Client: My target is the head-tail connector protein of Enterococcus casseliflavus: MDLNEIKNYLRVDHSFDDTLLTTLKKVAEEYVYSAIELKNVQDSRFDLAVLLLIGHFYSNRSATTGENISSLPLGVTSLIHQLRGLGSDT

My starting binder is a 115-residue nanobody: QVQLQESGGGLVQPGGSLRLSCAASGSDSHINLFGWYRQPPGKQREWVATINDDGNTNYADSVKGRFAISRDNAKNTVYLQMNDLKPEDTAVYYCNALAGLEWSWGQGTQVTVSS

Folding the sequences together gives this model.
């Protein structure tokens, strides 16, 4: 999944956030890999979990009152659970 | 959550320079990204510059060529070198950081550019 795919998902049509979005991708991938305890997952649910996290951090970068927004999106938790099942089936 | 503290603001004449600093403390988490934002009087907060942990940078068009963002990883500090300052650069300047899957914001430092 490349930067253009991320920008299309978030409906970003400029380059001002390219460094931010590239960094968010790295952070989200590290989080999902750590949470599923697998290393080289080729599954569309992995890509979706990463995209949901990127969207979460991107949307909340200017929030000043958001203790409740520190929670992960519910879709991410479900995708992580499903992805962990891939490791059990090997 | 990291604690962020800006410094280096002040009053400066048009064409002058200032260097802002923002020190991060209170967490051992790696800081993935620093950003500078500003809020002009009576206006919304606007993005100024970003630097990530690889040293890649982005700038708003209004400051490109005049401002330079940098970071000192040993001190967990981000800087904003502001040159050729103009009255429209007058604002409260805020830093933020992404660390430990959380955004943190500083309290802001006032920059006033006045003839």
């Amino acid at each position: 999944m490349d930067l253009n795919e991320i920008k299309n998902y978030l409906r970003v049509d400029h380059s001002f956030d390219d460094t931010l979005l590239t960094t968010l991708k790295k952070v989200a991938e590290e989080y999902v890999y750590s949470a599923i305890e697998l290393k080289n997952v080729q599954d569309s649910r992995f890509d979706l979990a990463v995209l949901l996290l990127i969207g979460h951090f991107y949307s909340n970068r200017s929030a000043t009152t958001g203790e409740n927004i520190s929670s992960l999106p519910l879709g991410v938790t479900s995708l992580i659970h499903q992805l962990r099942g891939l490791g059990s089936d090997t | 959550q990291v604690q962020l503290q800006e410094s280096g603001g002040g009053l400066v004449q048009p064409g002058g320079s200032l260097r802002l600093s923002c020190a991060a403390s209170g967490s051992d988490s790696h800081i993935n990204l620093f950003g500078w934002y500003r809020q002009p009087p009576g206006k919304q907060r606007e993005w100024v510059a970003t630097i990530n942990d690889d040293g890649n940078t982005n700038y708003a068009d209004s400051v490109k060529g005049r401002f330079a963002i940098s970071r000192d990883n040993a001190k967990n500090t981000v800087y904003l070198q502001m040159n050729d300052l103009k009255p429209e650069d007058t604002a409260v300047y805020y830093c933020n950081a992404l660390a430990g899957l959380e955004w943190s914001w500083g309290q802001g430092t006032q920059v006033t550019v006045s003839s």

Where does it sit?

Consultant: On a mostly helical surface. The target's L20, V27, Y31 and F57 offer hydrophobic packing, T19 and T23 offer hydrogen bonds, K26 and R61 carry positive charge, and F16 lies in an adjoining loop. Numbering runs sequentially along each chain, not by an antibody scheme. Every structure and outcome here is computed, with nothing measured in a lab.

Client: The binder's N32, in CDR1, rests against the target's V27, and D54, in CDR2, forms a salt bridge with the target's K26. Does N32M+D54H leave binding better or worse?

Consultant: Far worse, by prediction. The mutant has no reliable placement, so its contacts are unknown. Histidine removes a negative charge beside K26, and methionine may crowd V27, but I cannot separate their effects.

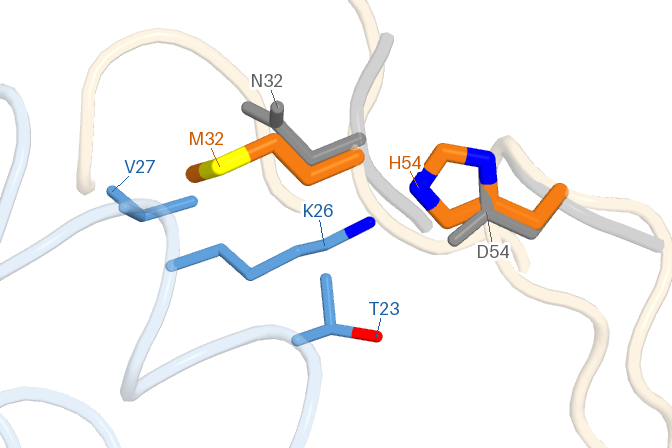
N32M+D54H is laid onto the parent's pose near T23, K26 and V27, with old side chains gray, new ones orange and target residues blue. Throughout, dashed lines are the polar contacts of just the one model drawn; only those that persist from model to model count as bonds in the text.

Client: In the binder's CDR2, N52 touches the target's T19 and hydrogen-bonds to T23, while N58 bonds to T19's side chain and backbone. Is the N52H+N58R version a better binder?

Consultant: No, it is predicted to be poorer, and its pose is uncertain. Short amides suit close hydrogen bonds with threonines, and either larger replacement could upset that spacing.

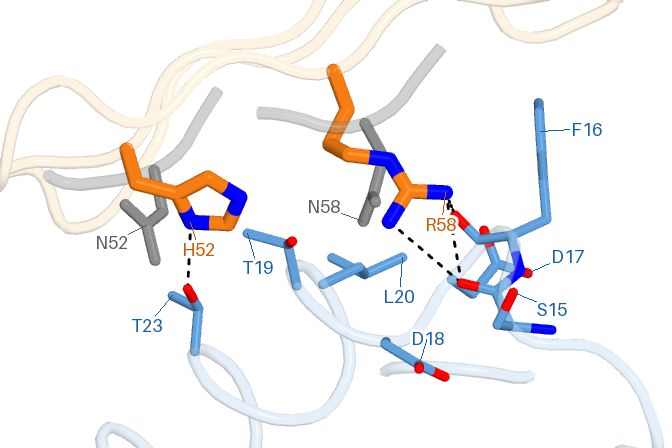
N52H+N58R is shown with the target's S15 through L20 and T23.

Client: The binder's L33, in CDR1, lies against the target's L20 and T23, and L101, in CDR3, against Y31 and F57. Is binding preserved, improved or reduced after L33R+L101Y?

Consultant: Greatly reduced in the prediction, with no dependable pose. Arginine may bury a charge beside L20, or tyrosine may be too large for its aromatic neighbors.

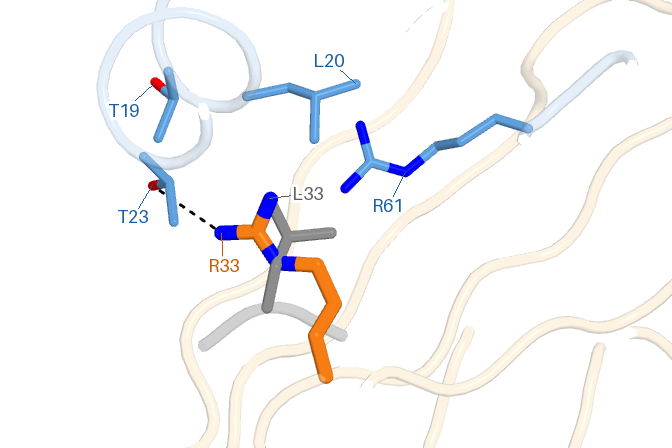
L33R appears beside the target's T19, L20, T23 and R61.

Client: In CDR2, the binder's D54 pairs with the target's K26, and T57 only grazes T19. Before I order D54E+T57Y, does it hurt binding?

Consultant: No, it is predicted to help, and this mutant becomes the parent sequence. E54 keeps the salt bridge, Y57 still only grazes T19, and the binder's N58 gains packing against the target's F16. Glutamate's longer reach may suit K26, but neither substitution can be credited alone.

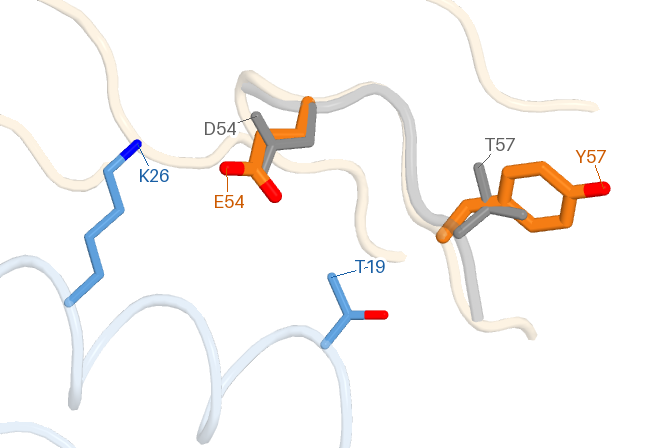
D54E+T57Y is shown with the target's T19 and K26.

Client: The binder's N52 sits against the target's T19 and T23, hydrogen-bonding to the latter. Would N52I be a stronger or weaker candidate?

Consultant: Much weaker, the prediction suggests, and no trustworthy pose emerges. Isoleucine is similar in size, but its branched side chain cannot hydrogen-bond, so losing the link to T23 is a likely cause.

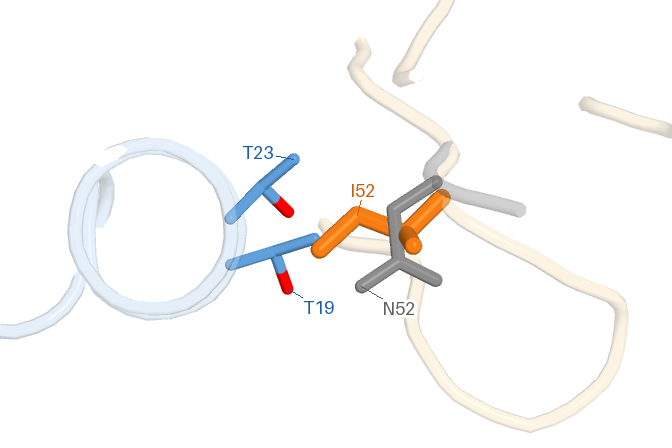
N52I is laid onto the parent's pose beside the target's T19 and T23.

Client: In the parent sequence's CDR3, N96 hydrogen-bonds to the backbone of the target's R61, and L101 nestles against V27, Y31 and F57. True or false: N96I+L101H weakens binding.

Consultant: True, predicted binding is far weaker, and the mutant cannot be placed with confidence. Isoleucine gives up a hydrogen-bonding side chain, while histidine brings polarity to a hydrophobic patch. Either could be responsible.

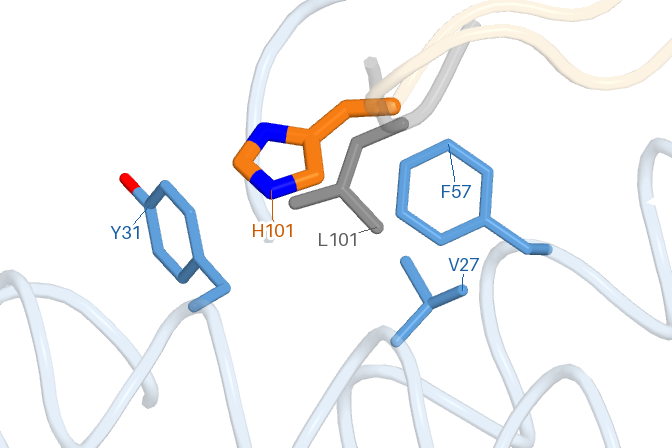
L101H is laid onto the parent's pose among the target's V27, Y31 and F57.

Client: The binder's N58 touches the target's F16 and hydrogen-bonds to T19. Does N58D leave binding better or worse?

Consultant: Neither; modelled binding is about equal, so the parent sequence stays. D58 keeps the bonds to T19's side chain and backbone, though it loses the F16 packing, and the binder's T50 no longer rests on T19. Aspartate has nearly asparagine's shape and accepts hydrogen bonds, which is probably what matters.

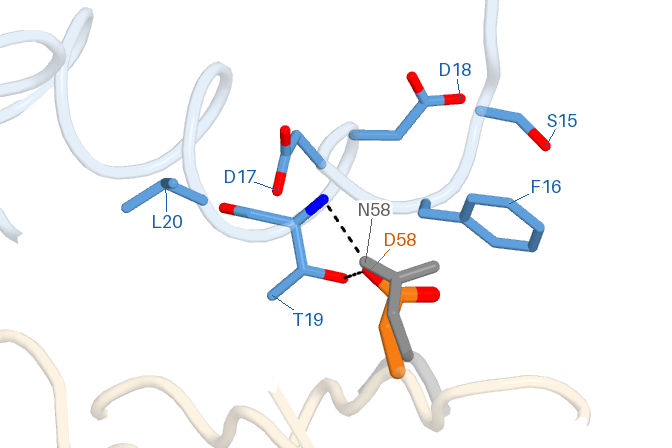
N58D is shown with the target's S15 through L20.

Client: The binder's N56, in CDR2, just brushes the target's T19. Is the N56H version a better binder than the parent sequence?

Consultant: No, they are predicted to be on par, and N56 stays. Histidine also just brushes T19, so the position seems too peripheral for a ring to add much.

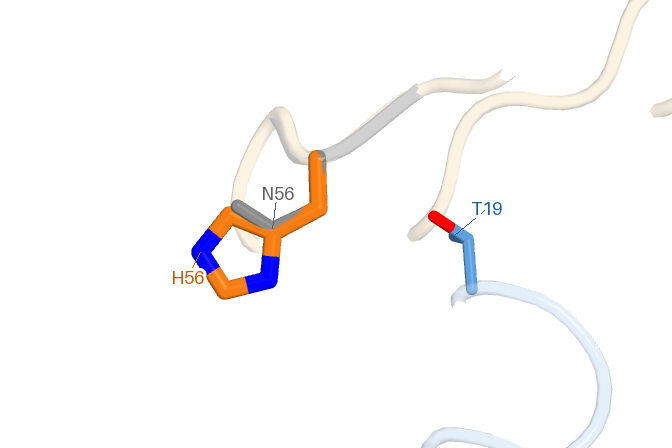
N56H appears next to the target's T19.

Client: Back in CDR1, the binder's L33 covers the target's L20 and T23. Is binding preserved, improved or reduced following L33D?

Consultant: Reduced, as computed. The nanobody adopts a different pose, with D33 faintly touching the target's T77 and H81. A carboxylate is costly to bury against L20, which may make the original arrangement unfavorable.

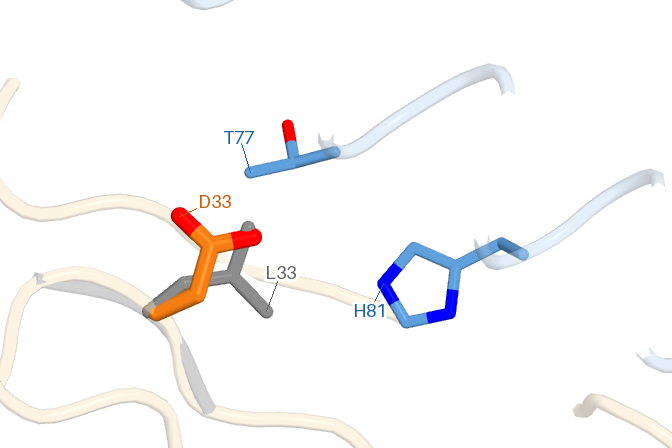
L33D is shown near the target's T77 and H81, with the parent binder laid onto the new pose.

Client: N58L replaces the binder's amide that meets the target's F16 and bonds to T19. Before it goes on the order sheet, does it hurt?

Consultant: Yes, predicted binding suffers badly, and no convincing pose remains. Leucine is about the same size but has no polar side-chain atoms, which points to the T19 hydrogen bonds as the important feature.

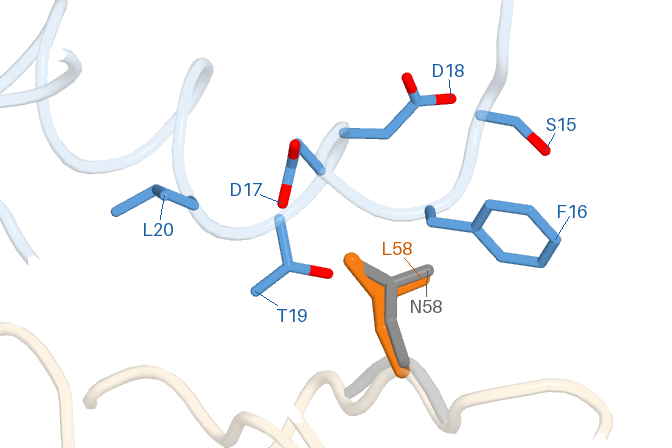
N58L is laid onto the parent's pose beside the target's S15 through L20.

Client: Would N58F, at that same spot by the target's F16 and T19, be a stronger or weaker candidate?

Consultant: Far weaker, by prediction, again without a reliable placement. A ring could in principle stack with F16, but it cannot replace the bonds to T19 and may not fit.

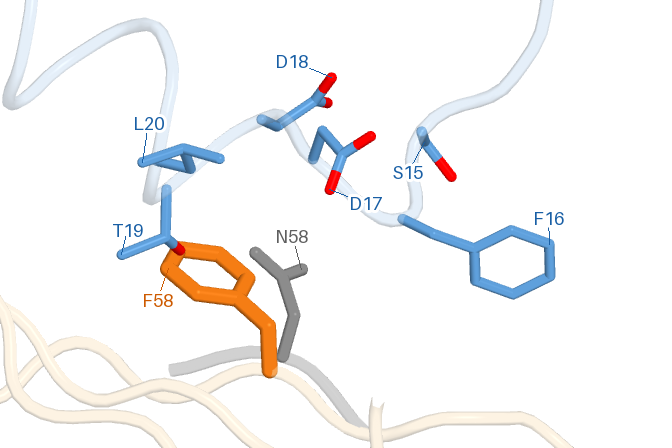
N58F is laid onto the parent's pose along the target's S15 through L20.

Client: The binder's D53, in CDR2, forms a salt bridge with the target's K26, and E102, in CDR3, skims F57 and S70. True or false: D53W+E102S weakens binding.

Consultant: True, it is expected to be weaker. W53 only skims the target's E30, and S102 makes no consistent contact. The binder's T50 and N58 also lose their packing on T19 and F16, respectively. The missing salt bridge is a plausible cause, though E102S may contribute.

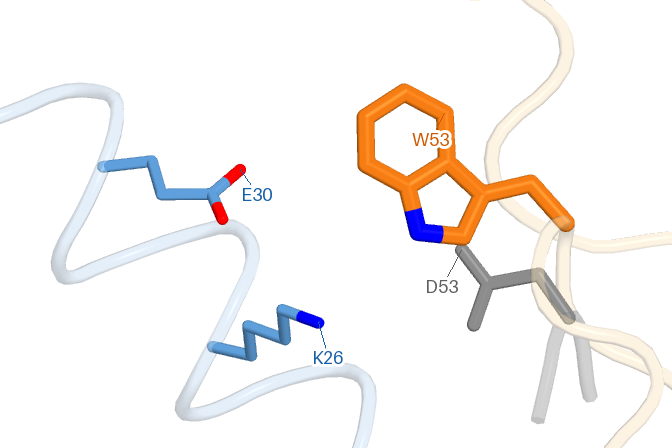
D53W is shown with the target's K26 and E30.

Client: In CDR3, the binder's W103 lies against the target's L20 and R61 and hydrogen-bonds to F57's backbone. Does W103E leave binding better or worse?

Consultant: Neither; predicted binding looks about equal, and W103 stays. E103 rests against R61 and forms a salt bridge with it. The binder's Y37 gains a hydrogen bond to R61, and its L33 and N56 settle against T19, while its N52 and W105 lose packing on T23 and S62, respectively. The new interactions seem to offset losing the large ring.

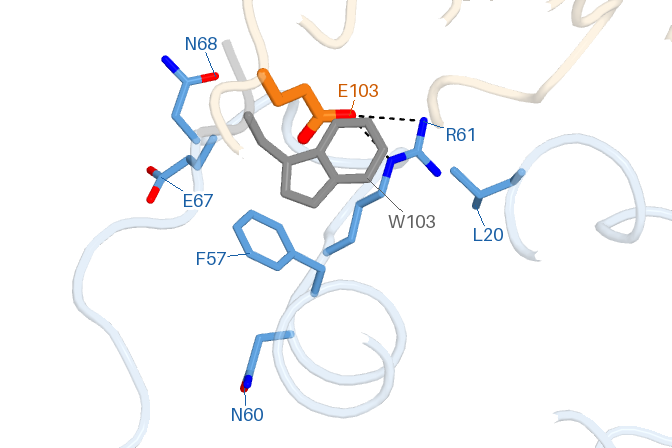
W103E is shown with the target's L20, F57, N60, R61, E67 and N68.

Client: The binder's N56 has only that glancing contact with the target's T19. Is the N56K version a better binder?

Consultant: No, they are computed to be on par, so the parent sequence is unchanged. Lysine hardly touches T19 either. Like histidine, it probably remains mostly in solvent.

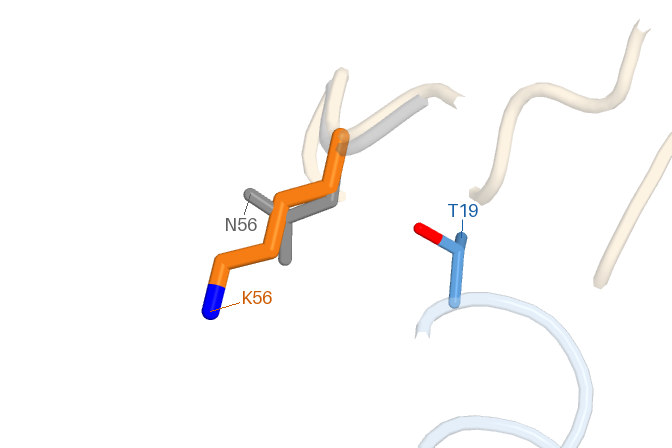
N56K appears beside the target's T19.

Client: The binder's Y57 grazes the target's T19, while N58 bonds to T19 and touches F16. Is binding preserved, improved or reduced with Y57N+N58L?

Consultant: Sharply reduced in the prediction, with no credible pose. N58L alone already causes a large drop, presumably through the lost hydrogen bonds, so this says little about Y57N.

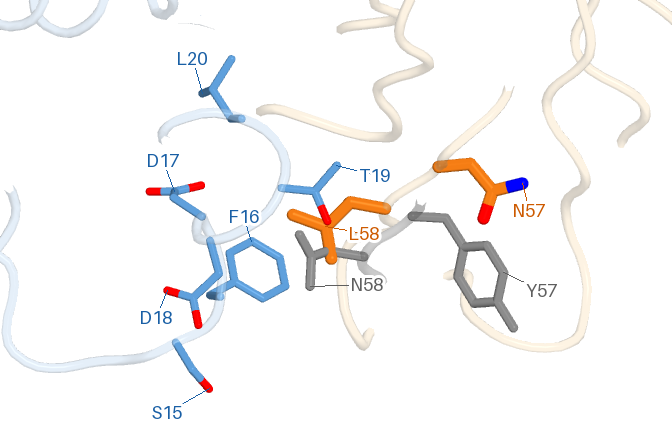
Y57N+N58L is laid onto the parent's pose near the target's S15 through L20.

Client: The binder's L98, in CDR3, scarcely reaches the target's L24. Before I order L98F, does it hurt binding?

Consultant: No, it is predicted to help greatly, and it joins the parent sequence. F98 presses against the target's L24, V27 and F57, and the binder's L33 now meets L24 too. The binder's T50 and W105 lose packing on T19 and S62, respectively. The larger ring probably fills a hydrophobic gap that leucine leaves open.

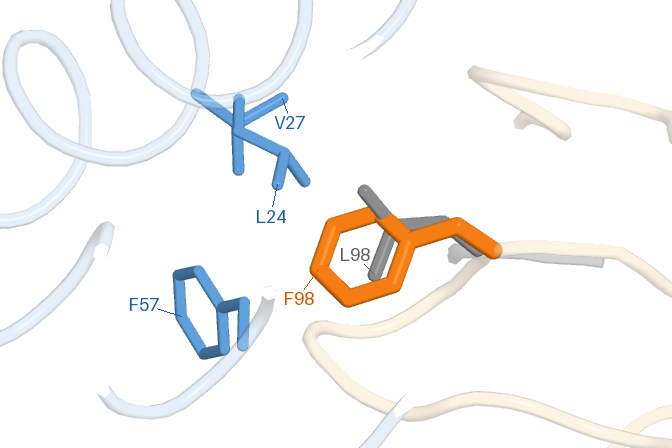
L98F is shown among the target's L24, V27 and F57.

Client: With F98 in place, the binder's N58 still touches the target's F16 and bonds to T19. Would N58D now be a stronger or weaker candidate?

Consultant: Neither; it is modelled as equivalent, and N58 stays. Aspartate again keeps the T19 hydrogen bonds and gives up the F16 packing, supporting the idea that the bonds matter more.

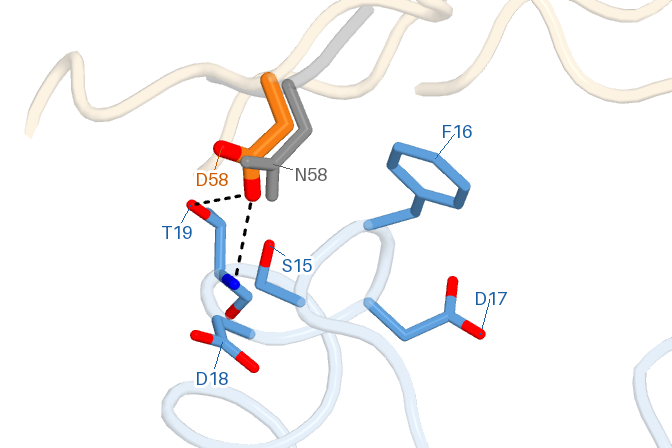
N58D is shown with the target's S15 through T19.

Client: Which design is best overall?

Consultant: The one carrying D54E+T57Y+L98F. It is predicted to bind far better than the start, although confidence in its modelled interface is only moderate.

Its sequence is: QVQLQESGGGLVQPGGSLRLSCAASGSDSHINLFGWYRQPPGKQREWVATINDEGNYNYADSVKGRFAISRDNAKNTVYLQMNDLKPEDTAVYYCNAFAGLEWSWGQGTQVTVSS

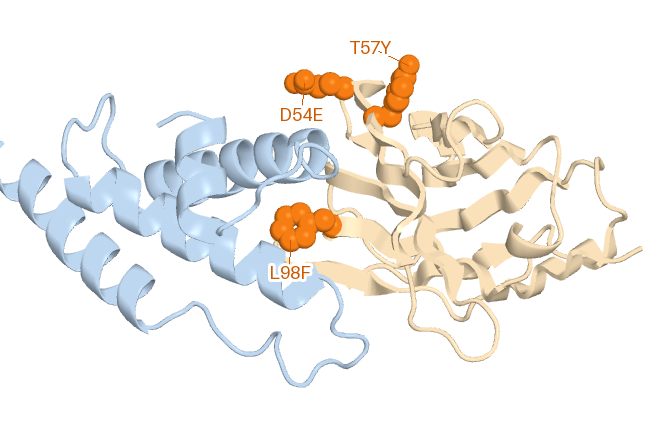
The whole final complex shows the target in pale blue and the binder in pale orange, with the D54E+T57Y+L98F side chains as orange spheres.

Client: So what does this target want from a binder?

Consultant: The predictions favor a well-filled hydrophobic center. An aromatic ring at binder position 98 covers the target's L24, V27 and F57, the clearest gain from a single substitution. Beside it, the binder's L33 meets L20, T23 and L24, and its L101 meets Y31 and F57.

They also favor short polar side chains facing the target's threonines: asparagine at binder position 52 for T23, and asparagine or aspartate at 58 for T19. An acidic residue at 54 pairs with the target's K26. There is more freedom at 103, where tryptophan and glutamate engage the target's R61 in different ways, and at 56, which tolerates histidine and lysine.

The predictions argue against hydrophobic replacements at binder positions 52 and 58, and against charge at 33. Removing the acid at 53 or 54, or replacing N32, N96 or L101, also looks risky, though that evidence comes only from paired substitutions.